Client: My target is a C2H2-type zinc finger domain protein from Archaeoglobus profundus: MYYCPECPQSFETLPAIKEHYMHSHNSSVCPICGKPVRKSLACHAKMIWQNRGCELHATLYYLLRTGRGGSAKNNGLYRKAREVAEKVLSSRISWNGGDSDE

My starting design is this minibinder: SNRFLRDVYEIALEYAENLEPEDSVELMARNFMSTVEEMRDDFADALPGERDEILRLYREHRDEIYRFAMRELERKKRALQ

Computed backbone of the complex, before any changes:
Amino acid sequence: MYYCPECPQSFETLPAIKEHYMHSHNSSVCPICGKPVRKSLACHAKMIWQNRGCELHATLYYLLRTGRGGSAKNNGLYRKAREVAEKVLSSRISWNGGDSDE
Amino acid sequence: SNRFLRDVYEIALEYAENLEPEDSVELMARNFMSTVEEMRDDFADALPGERDEILRLYREHRDEIYRFAMRELERKKRALQ
Repeated sequence: MYYCPECPQSFETLPAIKEHYMHSHNSSVCPICGKPVRKSLACHAKMIWQNRGCELHATLYYLLRTGRGGSAKNNGLYRKAREVAEKVLSSRISWNGGDSDE
Repeated sequence: SNRFLRDVYEIALEYAENLEPEDSVELMARNFMSTVEEMRDDFADALPGERDEILRLYREHRDEIYRFAMRELERKKRALQ
């Protein structure tokens, strides 16, 4: 069972929560760190994860990155992000540590 | 101007804006170029009739894109001292 970090919904599969998140929760401001983004929240999340190792940003990158296309190099990174997201989303958390049920 | 290249330069500025004092400029630049390659493939997949043009733009501008990113990152690094 995987839990949305922004609403009370839960899902049985990673593709299901990804589909939900992409359609329900998109923003020009990072929900984790509050920084505005220029073009792509997925690119912002990837940048933070790759340079600082933040697992929440890795999870956000997974949720927002399309699984279609891209180079073989990108597939490897996407797979690593999926592993992190599986771990993180298996617990009911909020991006900023707050209780989303309230 | 071409949207792929315009978006690439916007992302370079975002990388520089998010540089922190402990970050490696070289690592940030390499990670940025990995993102440029991802964008190249995404644009080519989304616009099949323009695939060859997108790939050509990347090949012709790759070194210029990298130099721009390095310059902006180094400028930011100096400003953080």

How does it sit?

Consultant: All structures and binding effects here are computed, not measured in a laboratory. Two binder helices lie against a positively charged surface. On the first, D7, E10 and E17 form salt bridges with the target's K39 or R38, and Y15 and N18 rest on its M47. In the connecting loop, E20 and D23 pair with target R52. The second helix runs past target N51, Q50 and C43, then presents acidic side chains to K46, R65 and K73.

Client: On that second helix, M28 lies against the target's N51. What does M28F do?

Consultant: It is predicted to strengthen binding and becomes the running best. Phenylalanine keeps the N51 contact and also reaches target M47, whose nonpolar side chain probably suits an aromatic ring.

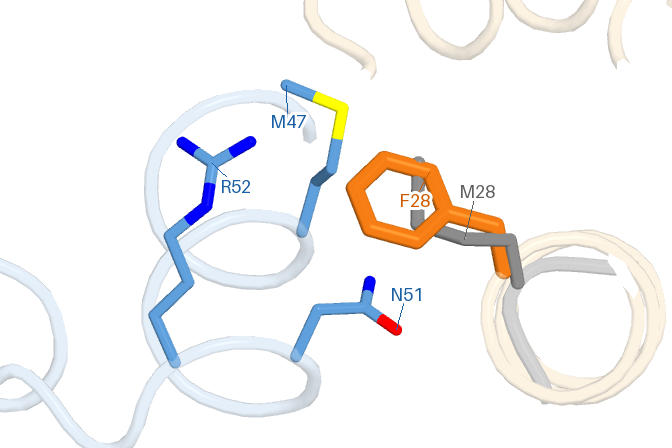
M28F beside target M47, N51 and R52, with the old side chain gray, the new one orange and target residues blue. Dashes in these pictures mark polar contacts in a single prediction; the text counts only contacts that most of the models share.

Client: The binder's D23 forms a salt bridge with target R52. How about D23W?

Consultant: This mutant ranks lower. Tryptophan leans on N51 and R52 but cannot pair charges, and binder N18 loses its backbone hydrogen bond to R52. The added bulk apparently does not repay those losses.

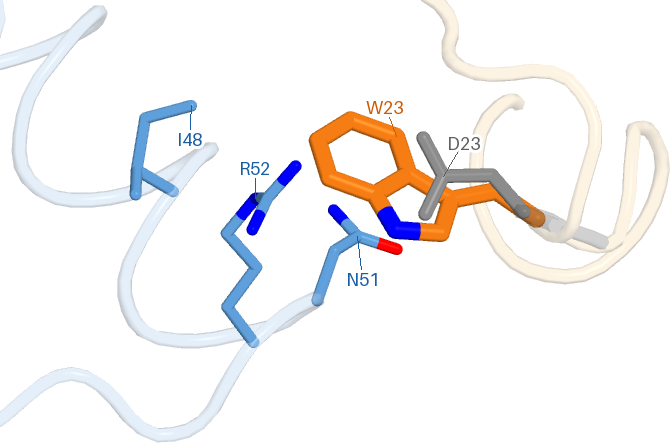
D23W with target I48, N51 and R52.

Client: Binder E38 pairs with target K46 and R65 and hydrogen-bonds to Y61. What happens with E38A?

Consultant: The modelled interaction gets much weaker. Alanine only grazes target S71 and N74, and the salt bridge from binder D42 to R65 goes too. The glutamate seems to anchor a whole polar network.

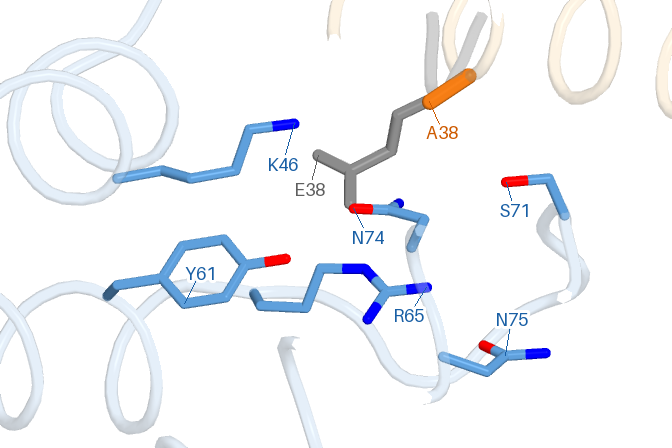
E38A among target K46, Y61, R65, S71, N74 and N75.

Client: Binder E14 touches target V37 and R38 and hydrogen-bonds to the R38 backbone. And E14D?

Consultant: The prediction is about the same, so E14 stays. Aspartate gives up V37 but keeps the backbone bond and adds a salt bridge to R38, which may even things out.

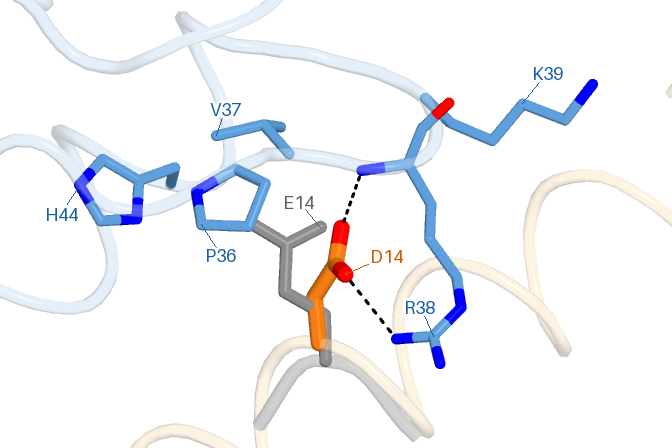
E14D near target P36, V37, R38, K39 and H44.

Client: What about T35F? The binder's threonine sits against target C43 and hydrogen-bonds to K46.

Consultant: It comes out far behind in the prediction. Phenylalanine touches both residues but cannot make the hydrogen bond, and binder D42 loses its pairing with target R65. The ring may be too large for this spot.

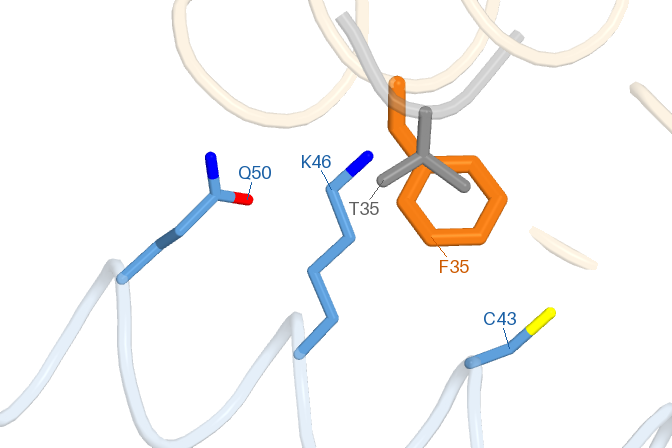
T35F with target C43, K46 and Q50.

Client: L19, in the binder's loop, only brushes target R52. How does L19G fare?

Consultant: It ranks lower, although glycine brushes R52 too, so the local contacts don't explain it. Binder E10, L13 and E14 lose contacts with target R38, perhaps because a more flexible loop lets the first helix shift.

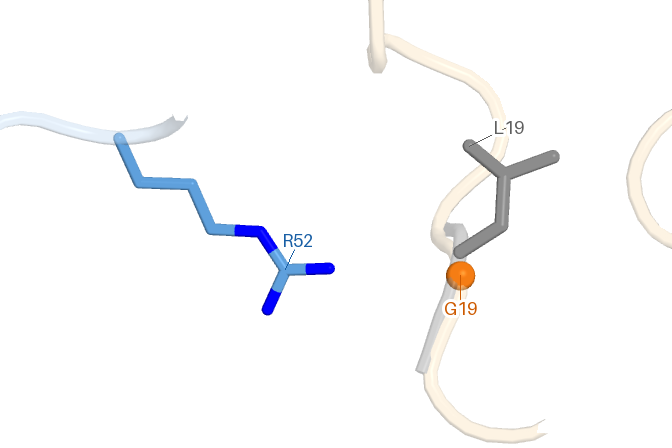
L19G beside target R52.

Client: The binder's F28 rests on target M47 and N51. What does F28W give?

Consultant: The modelled interaction gets stronger, making this the running best. Tryptophan keeps both contacts and extends to R52, while binder E14 gains a hydrogen bond to target H44. The broader ring probably covers this patch more fully.

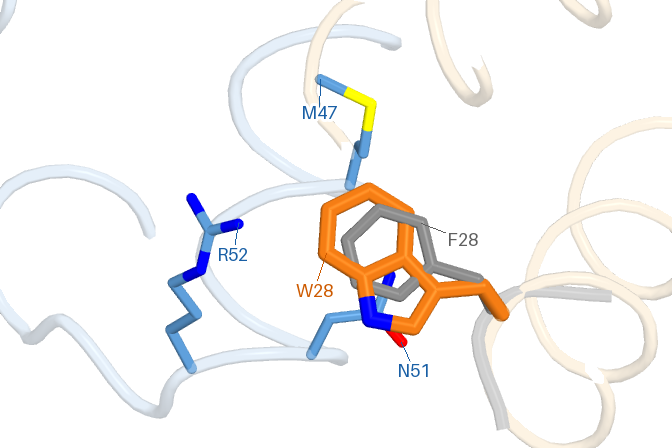
F28W against target M47, N51 and R52.

Client: With W28 spanning target M47, N51 and R52, what about W28Y?

Consultant: That is predicted to weaken binding sharply. Tyrosine touches N51 and hydrogen-bonds to R52, but leaves M47. Since phenylalanine does reach M47, the hydroxyl may be drawing the ring away from its nonpolar partner.

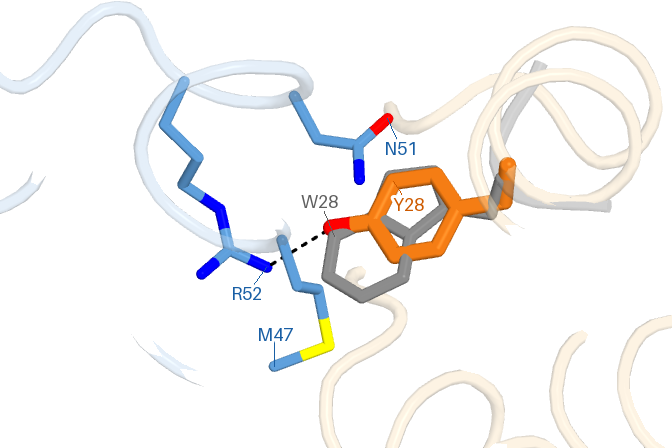
W28Y with target M47, N51 and R52.

Client: Binder N18 lies on target M47, and its backbone hydrogen-bonds to R52. How does N18D do?

Consultant: It ranks far lower. Aspartate touches target I48 and forms a salt bridge with K35, abandoning both earlier contacts. Binder E10 and L13 also lose hold of target R38. The new charge pair seems to pull the helix into a poorer position.

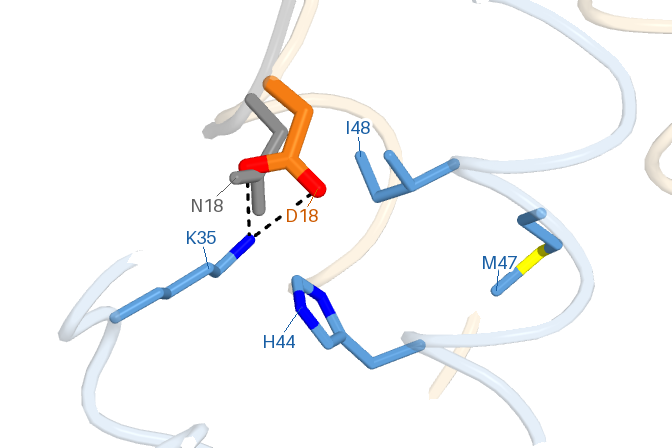
N18D among target K35, H44, M47 and I48.

Client: Suppose Y15L and D45M go in together. Binder Y15 rests on target M47, while D45 hardly reaches G69 and G70.

Consultant: The pair comes out behind in the prediction. Leucine still meets M47, and methionine lies against target G67 and R68, but binder E17 loses its salt bridge to R38 and E14 its bond to H44. Those losses may matter, though neither substitution can be singled out.

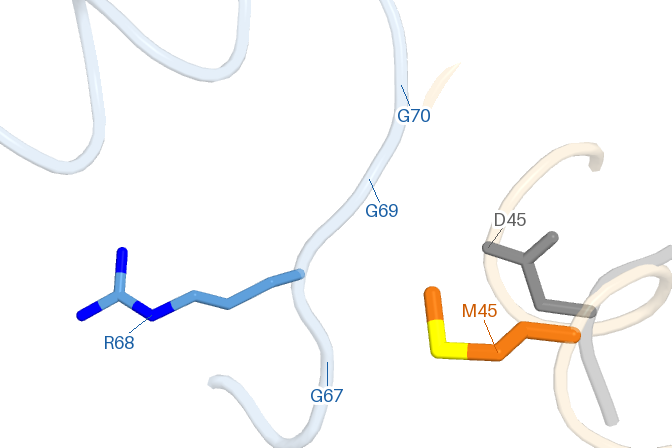
D45M beside target G67, R68, G69 and G70.

Client: In the running best, E17 pairs with target R38. What is the effect of E17N?

Consultant: The modelled interaction gets weaker. Asparagine finds no lasting partner, and binder E10 and L13 lose R38 as well. The glutamate may hold that arginine where its neighbors can reach it.

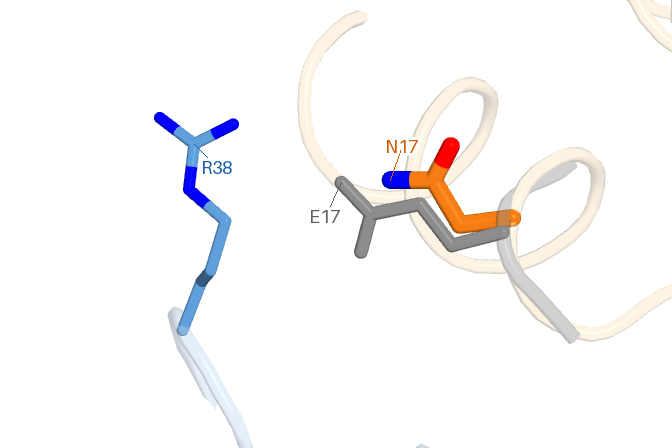
E17N near target R38.

Client: Binder E20 lies against target R52 and forms a salt bridge with it. And E20Q?

Consultant: The ranking hardly moves, and E20 is kept. Glutamine still touches R52, without the charge pair. That bridge looks dispensable, possibly because binder D23 already pairs with the same arginine.

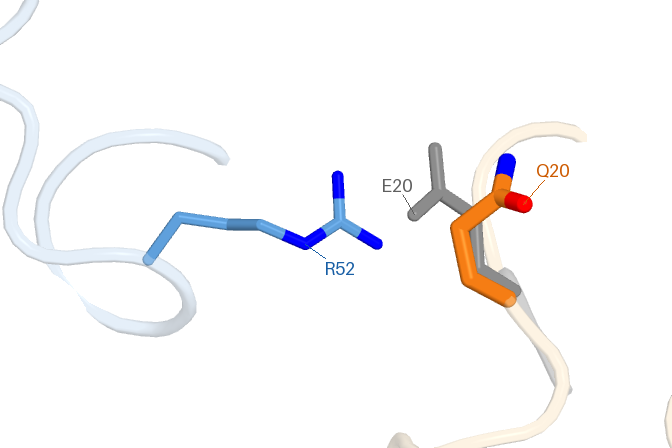
E20Q beside target R52.

Client: What if E17, with its salt bridge to target R38, is changed by E17I?

Consultant: Binding is predicted to weaken. Isoleucine makes no stable contact, and binder E10, L13 and E14 all lose interactions with R38. With polar and nonpolar replacements both behind, the glutamate's charge and reach are the likely requirements.

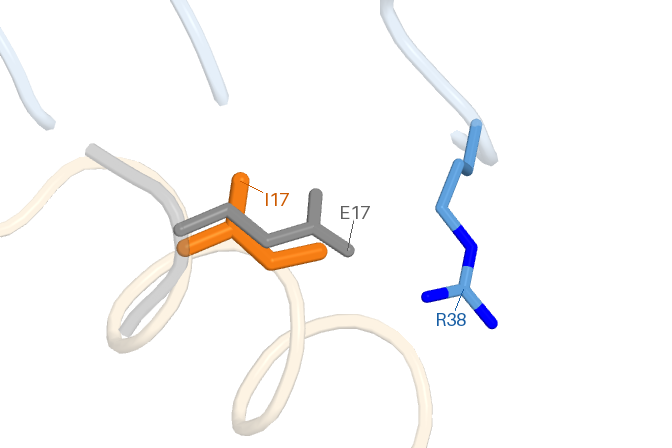
E17I near target R38.

Client: How about D23E with S34D? Binder D23 pairs with target R52, and S34 only skims K46 and Q50.

Consultant: This mutant ranks higher, and both substitutions enter the running best. E23 keeps the R52 bridge, while D34 pairs with target K46 and K73 and hydrogen-bonds to Q50. An acid between two lysines makes chemical sense, but the gain cannot be assigned to either substitution alone.

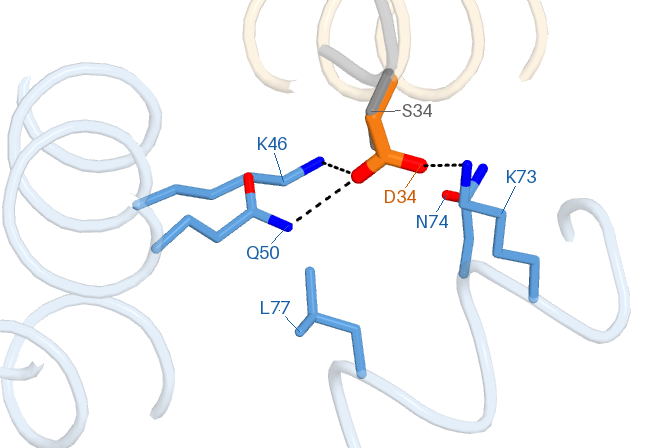
S34D among target K46, Q50, K73, N74 and L77.

Client: Next door, binder T35 still touches target C43 and hydrogen-bonds to K46. What does T35E do?

Consultant: The modelled interaction gets far weaker. Glutamate forms a salt bridge with K46 but leaves C43, and binder D34 loses its bonds to K46 and Q50. The acids may compete for the lysine. Taken with T35F, this suggests a site suited to a small, uncharged side chain.

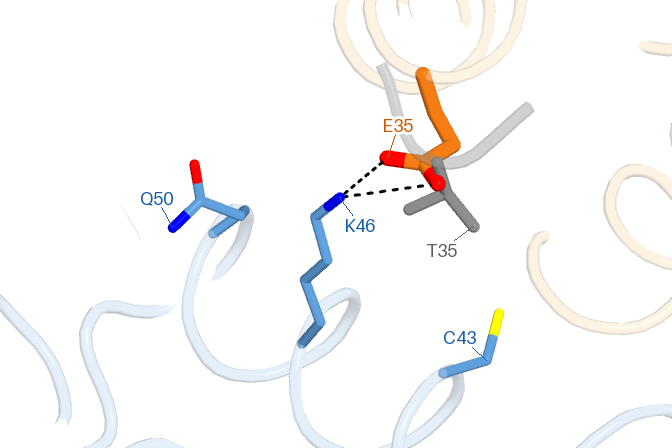
T35E beside target C43, K46 and Q50.

Client: Binder D34 bridges to target K46 and K73 and bonds to Q50. What comes of D34Y?

Consultant: Predicted binding is essentially unchanged, so D34 remains. Tyrosine lies against K73, and its backbone hydrogen-bonds to target N74. These contacts may make up for the lost ones, so charge does not appear essential here.

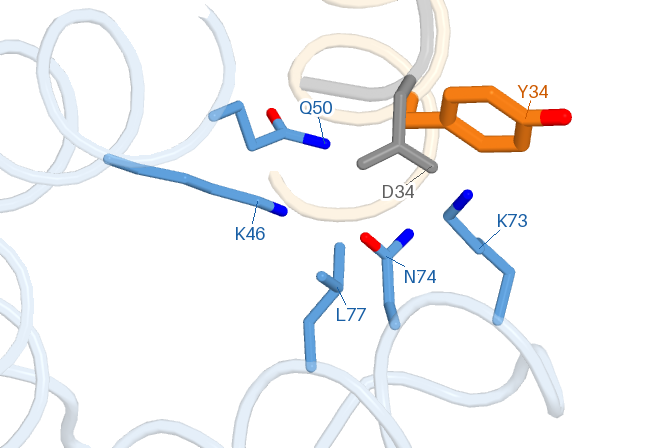
D34Y among target K46, Q50, K73, N74 and L77.

Client: And E23R, where the binder's glutamate pairs with target R52?

Consultant: It falls far behind in the prediction. Arginine touches and hydrogen-bonds to target N51 instead, and binder N18 and W28 both lose their contacts with R52. Repulsion between the two arginines plausibly disrupts this area.

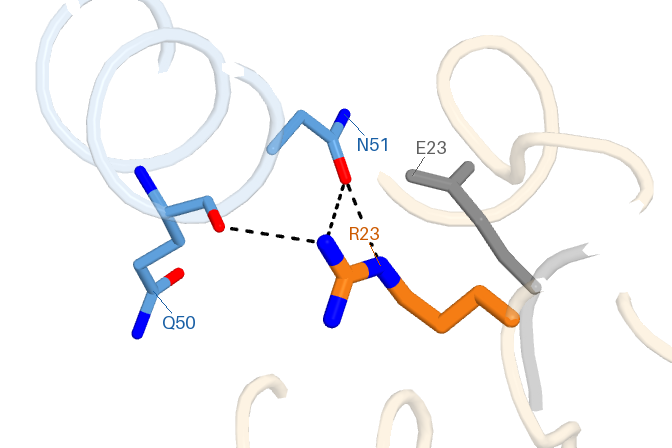
E23R near target Q50 and N51, with the old binder laid onto the new pose.

Client: Which design is best overall?

Consultant: The one carrying D23E, M28W and S34D. It ranks far higher than the start, and its interface is predicted with confidence: SNRFLRDVYEIALEYAENLEPEESVELWARNFMDTVEEMRDDFADALPGERDEILRLYREHRDEIYRFAMRELERKKRALQ

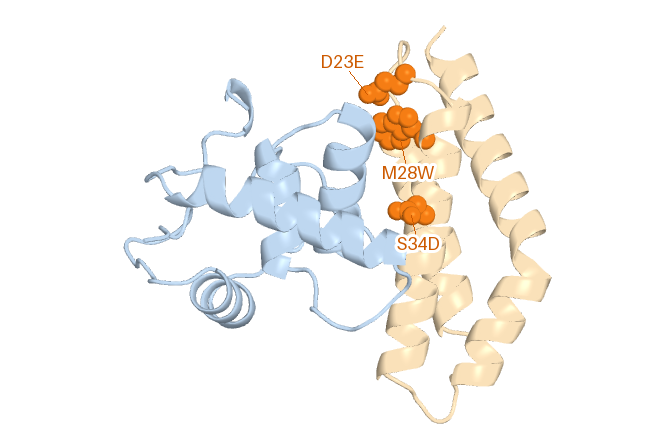
The whole final complex, with the target pale blue, the binder pale orange and side chains that differ from the start as orange spheres.

Client: So what does this target want from a binder?

Consultant: The predictions favor well-placed acids around an aromatic contact. On the binder, that means glutamate at 38 for target K46, R65 and Y61, glutamate at 17 for target R38, and an acid at 23 for target R52. Tryptophan does best at 28, covering target M47, N51 and R52, with phenylalanine next. Threonine at 35, asparagine at 18 and leucine at 19 are worth keeping. There is more freedom at 14, which accepts either acid, at 20, which accepts glutamine, and at 34, which takes aspartate or tyrosine.

The predictions argue against removing the acids at 17, 23 or 38, and against arginine at 23, tyrosine at 28, glycine at 19 or a bulky residue at 35. Even on this positive surface, they disfavor extra acids at 18 and 35, where a new salt bridge comes at the expense of existing contacts.